The target is a DUF2267 domain-containing protein: MQYDEFITSVGARGVPREEADTLTHATLRVLAERLTGGEAHDLRAQLPGELQADLIPPTPEAEPFGPAEFAQRVARQAKTEEADARQGMVAVLATTQDAVEPGEFDDVLAQLGREYAELIGSAR

The starting binder is an antibody Fv, with heavy (HC) and light (LC) variable domains: VH: QVQLVQSGAEVKKPGASVKVSCKAFGYTFTDHYIHWVRQAPGQGLEWVGWIDPDNGKTNYAQKFQGRVTMTRDTSISTAYMELSRLRSDDTAVYYCARSVKNPNDNIILNYWGQGTMVTVSS VL: DIQMTQSPSSVSASVGDRVTIACRASQSTDNDVNWYQQRPGKAPQLLIYADSVLLSGVPSRFSGSGSGTDFTLTINSLQPEDFATYYCQQSYGGTLTFGGGTKLEIK

In silico complex, binder last:
Amino acid sequence: MQYDEFITSVGARGVPREEADTLTHATLRVLAERLTGGEAHDLRAQLPGELQADLIPPTPEAEPFGPAEFAQRVARQAKTEEADARQGMVAVLATTQDAVEPGEFDDVLAQLGREYAELIGSAR
Amino acid sequence: QVQLVQSGAEVKKPGASVKVSCKAFGYTFTDHYIHWVRQAPGQGLEWVGWIDPDNGKTNYAQKFQGRVTMTRDTSISTAYMELSRLRSDDTAVYYCARSVKNPNDNIILNYWGQGTMVTVSS
Amino acid sequence: DIQMTQSPSSVSASVGDRVTIACRASQSTDNDVNWYQQRPGKAPQLLIYADSVLLSGVPSRFSGSGSGTDFTLTINSLQPEDFATYYCQQSYGGTLTFGGGTKLEIK
Repeated sequence: MQYDEFITSVGARGVPREEADTLTHATLRVLAERLTGGEAHDLRAQLPGELQADLIPPTPEAEPFGPAEFAQRVARQAKTEEADARQGMVAVLATTQDAVEPGEFDDVLAQLGREYAELIGSAR
Repeated sequence: QVQLVQSGAEVKKPGASVKVSCKAFGYTFTDHYIHWVRQAPGQGLEWVGWIDPDNGKTNYAQKFQGRVTMTRDTSISTAYMELSRLRSDDTAVYYCARSVKNPNDNIILNYWGQGTMVTVSS
Repeated sequence: DIQMTQSPSSVSASVGDRVTIACRASQSTDNDVNWYQQRPGKAPQLLIYADSVLLSGVPSRFSGSGSGTDFTLTINSLQPEDFATYYCQQSYGGTLTFGGGTKLEIK
């Protein structure tokens, strides 16, 4: 999936086009904080080149925060309302699922757990 | 494509040791745990332990502590399980399986090897 | 350590039936429950993870649910290829525990 296609898909999930780029970058950066370094590495290899820098973990150890904290971190990075950040988060994670090999996203969901899986399933 | 390929069937006498191998394909070997799970004929699944291939750290089920040794060779992406002082009730199929390294203690065995039959008989 | 108690230990059902398999943990944890399918003569395969997420390629007739200590696997329209043994699994304190298994037989 190419970058423009990725952003278009995020927008198709209810994210205003003018916010889609910003929320995509912010969401993937927060995801890099949540995933182990090996999983972030495997995931970013399958994403458009313009997004791969976002999935470089800022620290060696992942932080196991839940969806509410995830959305708050996205809101702070994107400088948006938390409700918009939550919508963007869900749209971006669901688009990521479509963009990568199914087994790769199963590995991502295995780390994220049940609360994230329920959240992403509602965005289908 | 993620794949785990195990060594062939073994027949051993009581008191011997066995070493089973598990070669990993299709992913970065050091990024994920390797687990060992056994299944006696007609019985359920029994977890033996795991190894972190990156640093060689292991965690064994208490039942196997002192009899099992898990190792790996990262240059050939291969994990090993050695079980010593074999008894007839160690007769089982031994599976390797991969789990993601999870920051929150969840363990999910998402890819499995084909299994290695180990028969312990006089 | 936790113990996982599955019920029933076996069930016979007809094609098209709805089958529910239960799994009870000896204590509540924050960890997810996973389900595995083992066809005769084959290795186990992950079916459902994170309580309810179908692994890629698993038919939508499978579903998982539950919370606390009580979890279920449901097959909504049993097919002949669903003849297998099913295991629940949970981890706690760095160790991993399987349920005793449920053998599903097709009438």

The site is largely helical. In the starting model, the HC CDR3 and the region around LC CDR2 meet target Asp106, Asp107, Ala110 and Gln111. LC aspartates sit beside target Arg114, while HC CDR1 approaches target Gly38 and Asp42. Numbering runs sequentially along each chain.

All structures and effects here are computed predictions, and none has been confirmed by experiment. Each variant is built on and compared with the reference, the best design so far.

## Variant 1: LC position 31

Q: Does LC Asn31Gly make this binder stickier to the target?

A: Yes, it is predicted to be stickier, and it becomes the reference. The CDR1 asparagine has no consistent target contact, and glycine only grazes target Arg114. Elsewhere, HC CDR1 gains hydrogen bonds to target His41 and Asp42, while HC CDR3 loses some contacts. Glycine's flexibility may let the binder settle differently, but the local contacts do not explain the gain.

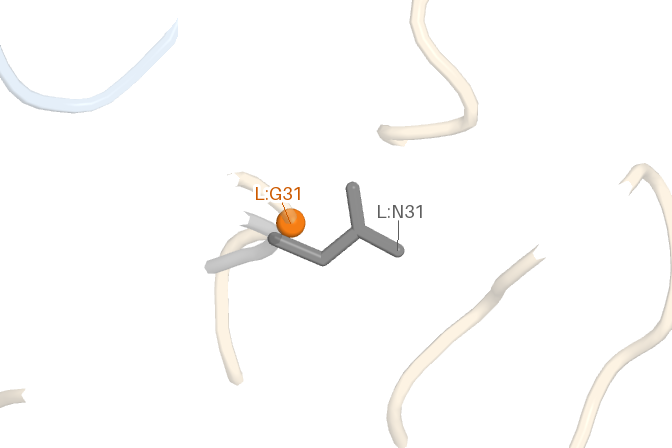
LC Asn31Gly has no target residue near enough to draw; close-ups show old side chains in gray, new ones in orange and target residues in blue. The close-ups each come from a single predicted structure, whose polar contacts are dashed; only those that persist from model to model count as bonds in the text.

## Variant 2: LC position 55

Q: Would you expect LC Leu55Phe to loosen this binder's hold on the target?

A: No, the modelled hold is essentially unchanged, and the reference keeps leucine. Both CDR2 side chains rest against target Asp106, so the larger ring seems to add little.

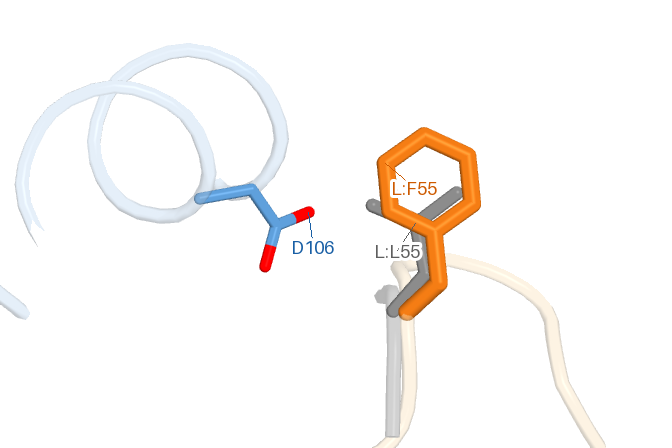
LC Leu55Phe is shown beside target Asp106.

## Variant 3: LC positions 55 and 56

Q: Is the LC Leu55Arg/Ser56Asn variant worse at binding than the reference?

A: Yes, it is predicted to be far worse and is dropped. In the reference, the leucine lies against target Asp106, while the serine touches target Pro102 and hydrogen-bonds to Asp106 through backbone and side chain. The variant cannot be placed reliably, so its contacts are unknown. Disturbing this CDR2 fit is a plausible cause, though neither change can be blamed alone.

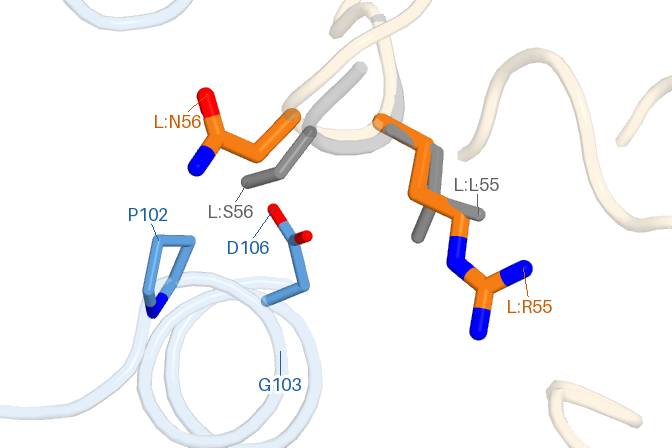
LC Leu55Arg/Ser56Asn is overlaid on the reference pose, with target Pro102, Gly103 and Asp106.

## Variant 4: HC position 108

Q: Does HC Ile108Pro make the binder stickier?

A: No, it is computed to be about equally sticky, so isoleucine stays. Either CDR3 residue sits against target Ala110, suggesting that proline's ring can supply the modest nonpolar contact an alanine allows.

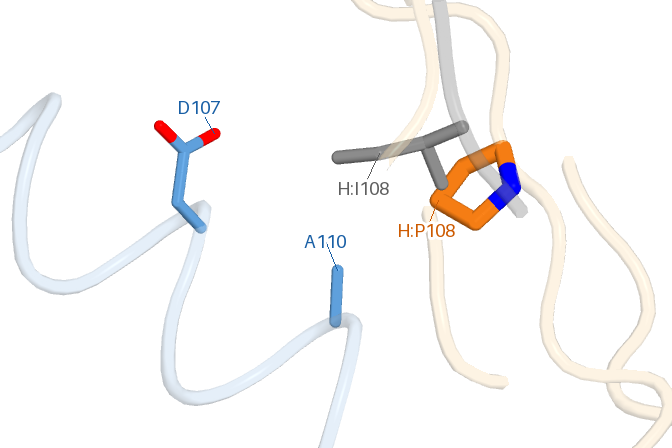
HC Ile108Pro appears with target Asp107 and Ala110.

## Variant 5: LC position 49

Q: Would you expect LC Tyr49Gly to loosen the binder's hold?

A: Yes, the predicted hold loosens greatly, and tyrosine stays. This framework residue hydrogen-bonds to target Asp106 and lies across Asp106, Leu109 and Ala110. With glycine, no dependable binding arrangement emerges. Removing the whole side chain probably leaves a gap over the target helix.

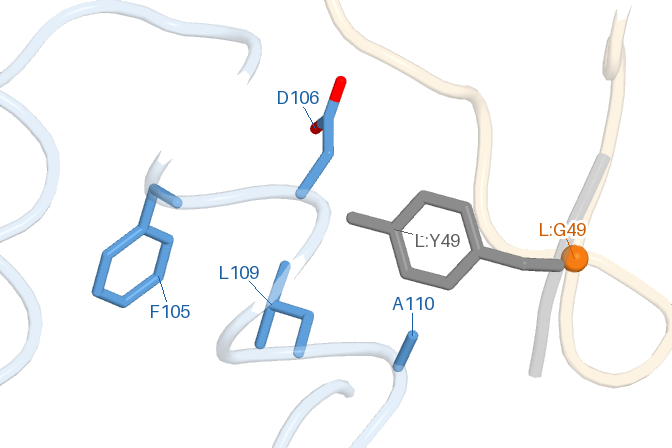
LC Tyr49Gly is shown with target Phe105, Asp106, Leu109 and Ala110.

## Variant 6: HC position 100 and LC position 53

Q: Does the HC Val100Pro/LC Val53Ile variant bind worse than the reference?

A: Yes, its predicted binding is far worse, and neither change is kept. In the reference, the HC CDR3 valine contacts target Glu39 and the LC CDR2 valine contacts target Ser122. The variant's placement is too uncertain to assign contacts. Proline might distort its loop, or isoleucine might crowd its neighbours, but the effects cannot be separated.

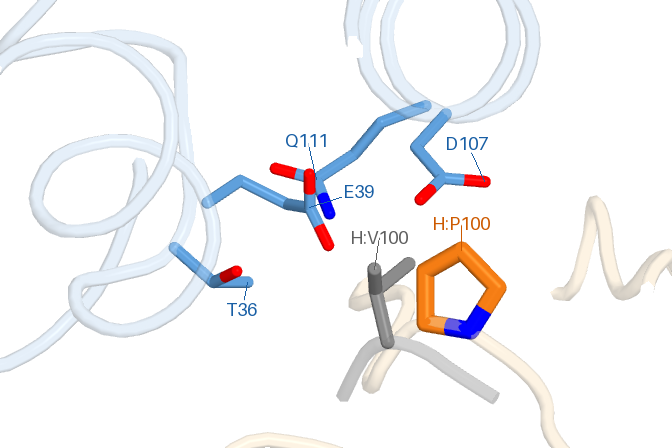
HC Val100Pro appears with target Thr36, Glu39, Asp107 and Gln111.

## Variant 7: HC positions 101 and 110

Q: Does HC Lys101Ser/Asn110Val make the binder stickier?

A: No, it is modelled as about equally sticky, and the reference stands. The CDR3 lysine only brushes target Thr36, as serine does target Gln111. Valine gives up the asparagine's hydrogen bond to target Asp107. New contacts may compensate, including a salt bridge from HC Asp105 to target Arg34.

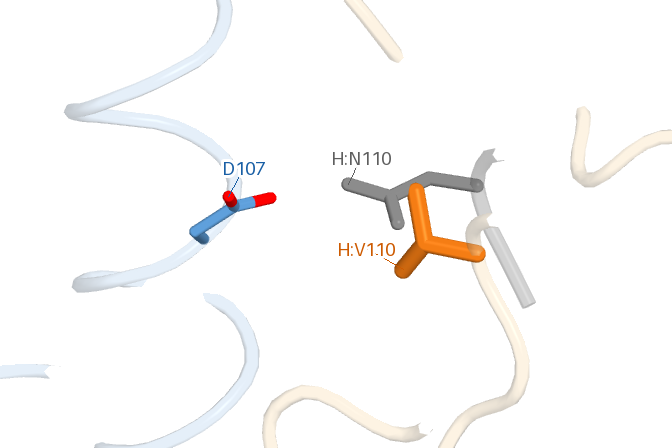
HC Asn110Val is shown beside target Asp107.

## Variant 8: HC positions 28 and 31

Q: Would you expect HC Thr28Asn/Asp31His to loosen the binder's hold?

A: No, the pair tightens the predicted hold, and both changes enter the reference. In CDR1, the threonine scarcely reaches target His41, whereas asparagine hydrogen-bonds to target Asp42. The old aspartate touches target Gly38 and hydrogen-bonds to His41, but puts its negative charge near Asp42. Histidine fits against all three, hydrogen-bonding to Asp42 and the Gly38 backbone, while neighbouring HC His32 loses its contacts with those two.

Exchanging charge repulsion for hydrogen bonds is a likely explanation, although this variant cannot divide the credit between the changes.

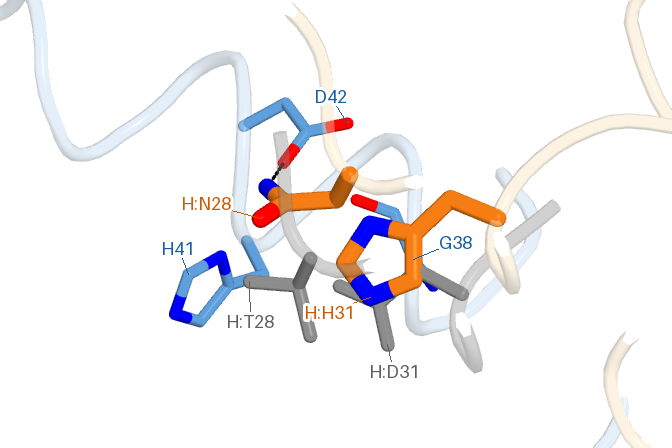
HC Thr28Asn/Asp31His appears with target Gly38, His41 and Asp42.

## Variant 9: HC position 102

Q: Is the HC Asn102Gln variant worse at binding than the reference?

A: Yes, it is predicted to be worse, so asparagine stays. This CDR3 residue hydrogen-bonds to the backbone of target Ala110. Glutamine instead leans on target Gln111. It offers the same amide, but its extra methylene probably carries that group out of position.

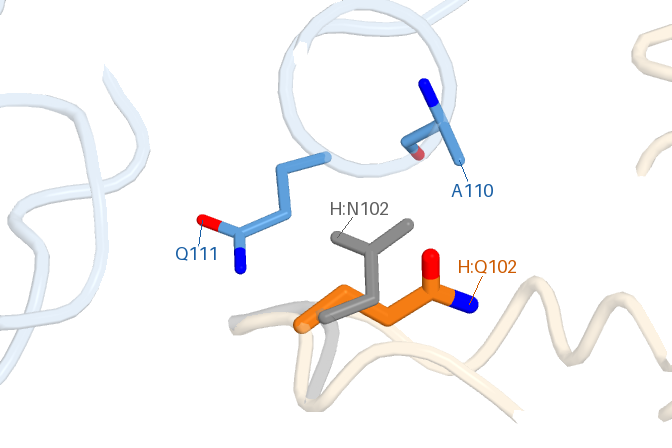
HC Asn102Gln is shown with target Ala110 and Gln111.

## Variant 10: HC position 102 again

Q: Does HC Asn102Leu make the binder stickier?

A: No, it is computed to be much less sticky and is set aside. Leucine is close to asparagine in size but cannot form its hydrogen bond to the target Ala110 backbone, and it finds no lasting contact. Together with the glutamine result, this suggests that both polarity and reach matter.

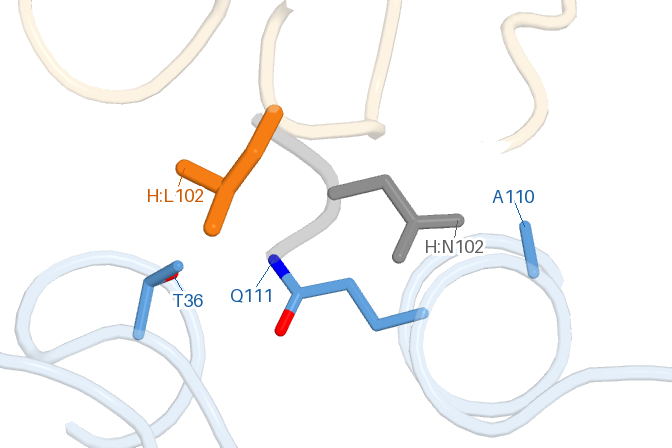
HC Asn102Leu appears with target Thr36, Ala110 and Gln111.

## Variant 11: HC position 31

Q: Would you expect HC His31Tyr to loosen the binder's hold?

A: Yes, the modelled hold loosens, and histidine stays. Tyrosine still lies against target Gly38 and Asp42 but loses the hydrogen bonds to both, along with the His41 contact. The LC gains hydrogen bonds elsewhere without rescuing the result. Histidine's value seems to lie in its well-placed ring nitrogens, beyond aromatic bulk.

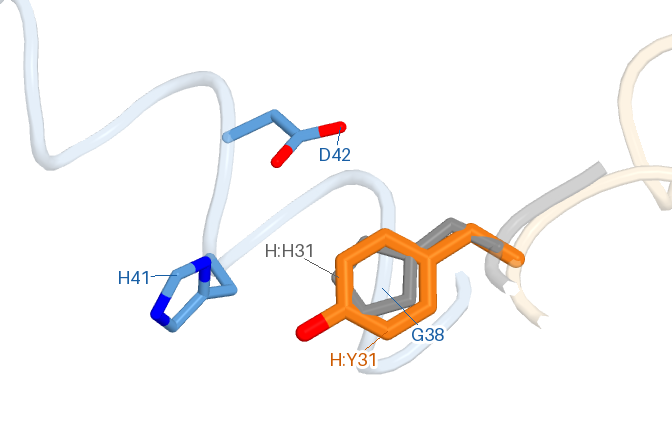
HC His31Tyr is shown with target Gly38, His41 and Asp42.

## Variant 12: HC position 98

Q: Is the HC Arg98Thr variant a poorer binder than the reference?

A: Yes, its predicted binding is worse, and arginine stays. At the base of CDR3, arginine forms a salt bridge with target Asp107. Short, neutral threonine makes no persistent target contact, so the lost charge pair probably explains the decline.

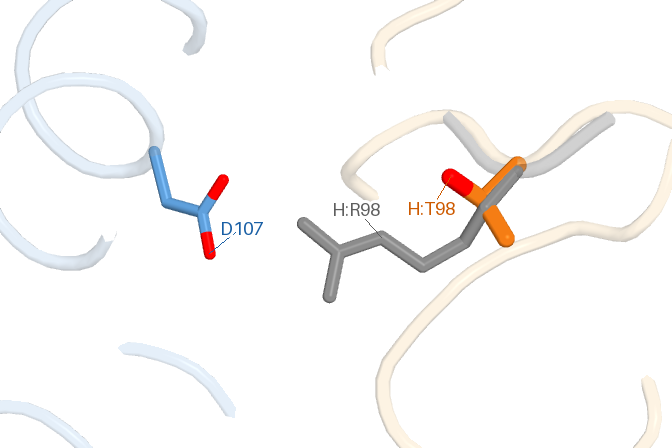
HC Arg98Thr appears beside target Asp107.

## Variant 13: HC position 103

Q: Does HC Pro103Tyr make the binder stickier?

A: No, it is predicted to be less sticky, and proline stays. The CDR3 proline nestles against target Ala62, Pro64 and Gln111. Tyrosine keeps Ala62 and reaches target Thr36 but loses the other two. The compact proline may fit this surface better and also steady its own loop.

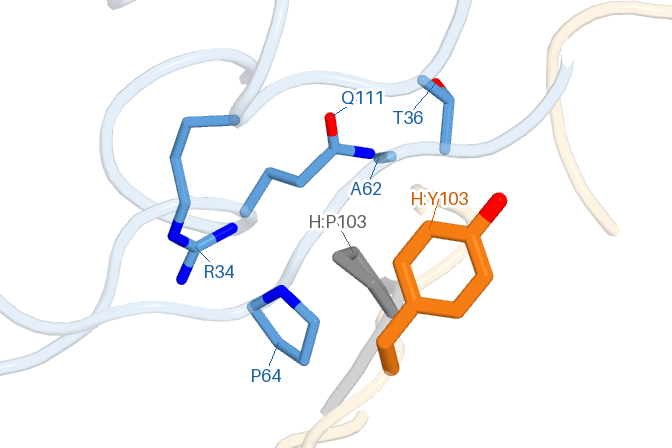
HC Pro103Tyr is shown with target Arg34, Thr36, Ala62, Pro64 and Gln111.

## Variant 14: LC position 32

Q: Would you expect LC Asp32Glu to loosen the binder's hold?

A: No, it tightens the computed hold and joins the reference. The CDR1 aspartate forms a salt bridge with target Arg114. Glutamate instead lies along target Gly113 and Arg114, hydrogen-bonding to the arginine's backbone. The backbones of LC Asp30 and Gly31 also gain hydrogen bonds to that arginine. With charge unchanged, the extra reach probably lets the loop engage it more fully.

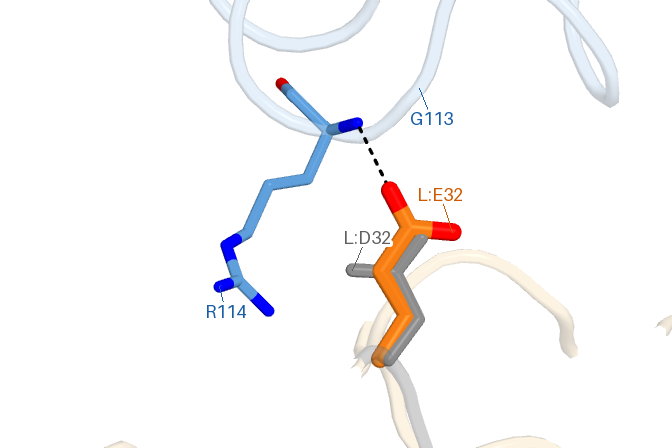
LC Asp32Glu appears with target Gly113 and Arg114.

## Variant 15: HC position 28 and LC position 49

Q: Is the HC Asn28Arg/LC Tyr49Phe variant worse at binding than the reference?

A: Yes, it is modelled as worse, and neither change is kept. Arginine rests against target His41 without the asparagine's hydrogen bond to target Asp42. Phenylalanine still covers target Leu109 and Ala110 but, lacking tyrosine's hydroxyl, loses the hydrogen bond and contact with target Asp106. Either loss, or both, could be responsible.

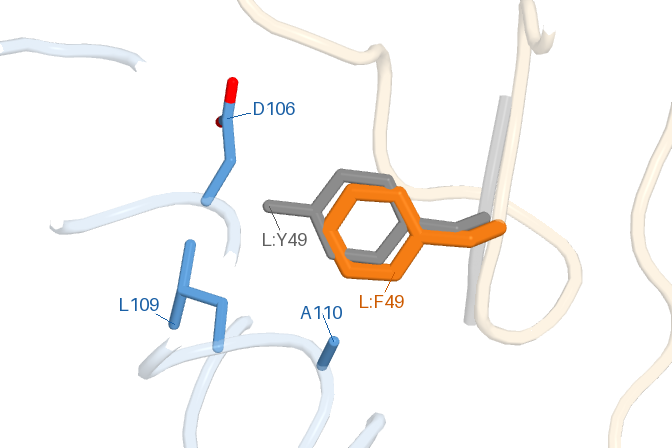
LC Tyr49Phe is shown with target Asp106, Leu109 and Ala110.

## What this target wants

The best design carries HC Thr28Asn/Asp31His and LC Asn31Gly/Asp32Glu, and is predicted to bind far better than the start, with a confidently modelled interface: VH: QVQLVQSGAEVKKPGASVKVSCKAFGYNFTHHYIHWVRQAPGQGLEWVGWIDPDNGKTNYAQKFQGRVTMTRDTSISTAYMELSRLRSDDTAVYYCARSVKNPNDNIILNYWGQGTMVTVSS VL: DIQMTQSPSSVSASVGDRVTIACRASQSTDGEVNWYQQRPGKAPQLLIYADSVLLSGVPSRFSGSGSGTDFTLTINSLQPEDFATYYCQQSYGGTLTFGGGTKLEIK

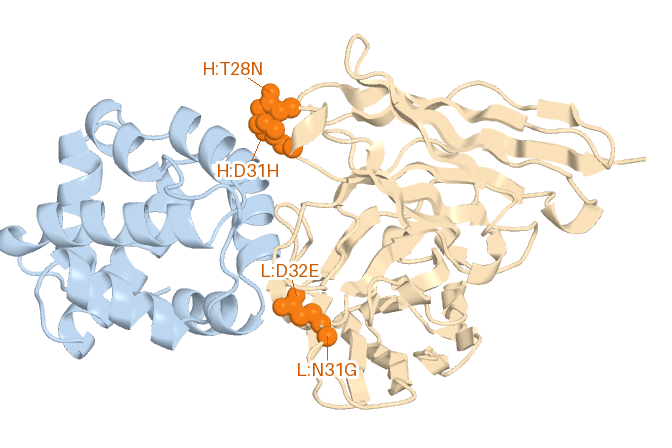
The final complex shows the target in pale blue, the binder in pale orange and the side chains changed from the start as orange spheres.

The predictions favor well-placed polar partners for the target's aspartates: HC Asn28 and His31 for Asp42, positively charged HC Arg98 for Asp107, and the hydroxyls of LC Tyr49 and Ser56 for Asp106. Around target Arg114, they favor glycine at LC 31 and the longer acid at LC 32, while LC Asp51, never varied, supplies a salt bridge.

Across the rest of the site, they favor a short amide at HC 102 for the target Ala110 backbone, compact proline at HC 103, and the LC Tyr49 ring over target Leu109 and Ala110. Phenylalanine at LC 55, proline at HC 108 and the HC Lys101Ser/Asn110Val pair are tolerated without benefit.

The predictions argue against stripping the side chain from LC 49, replacing HC Arg98 with a short neutral residue, making HC 102 longer or nonpolar, and putting tyrosine at HC 31 or 103. An acid facing target Asp42 also looks unhelpful. LC Leu55Arg/Ser56Asn, HC Val100Pro/LC Val53Ile and HC Asn28Arg/LC Tyr49Phe are disfavored as pairs, with their individual effects unresolved.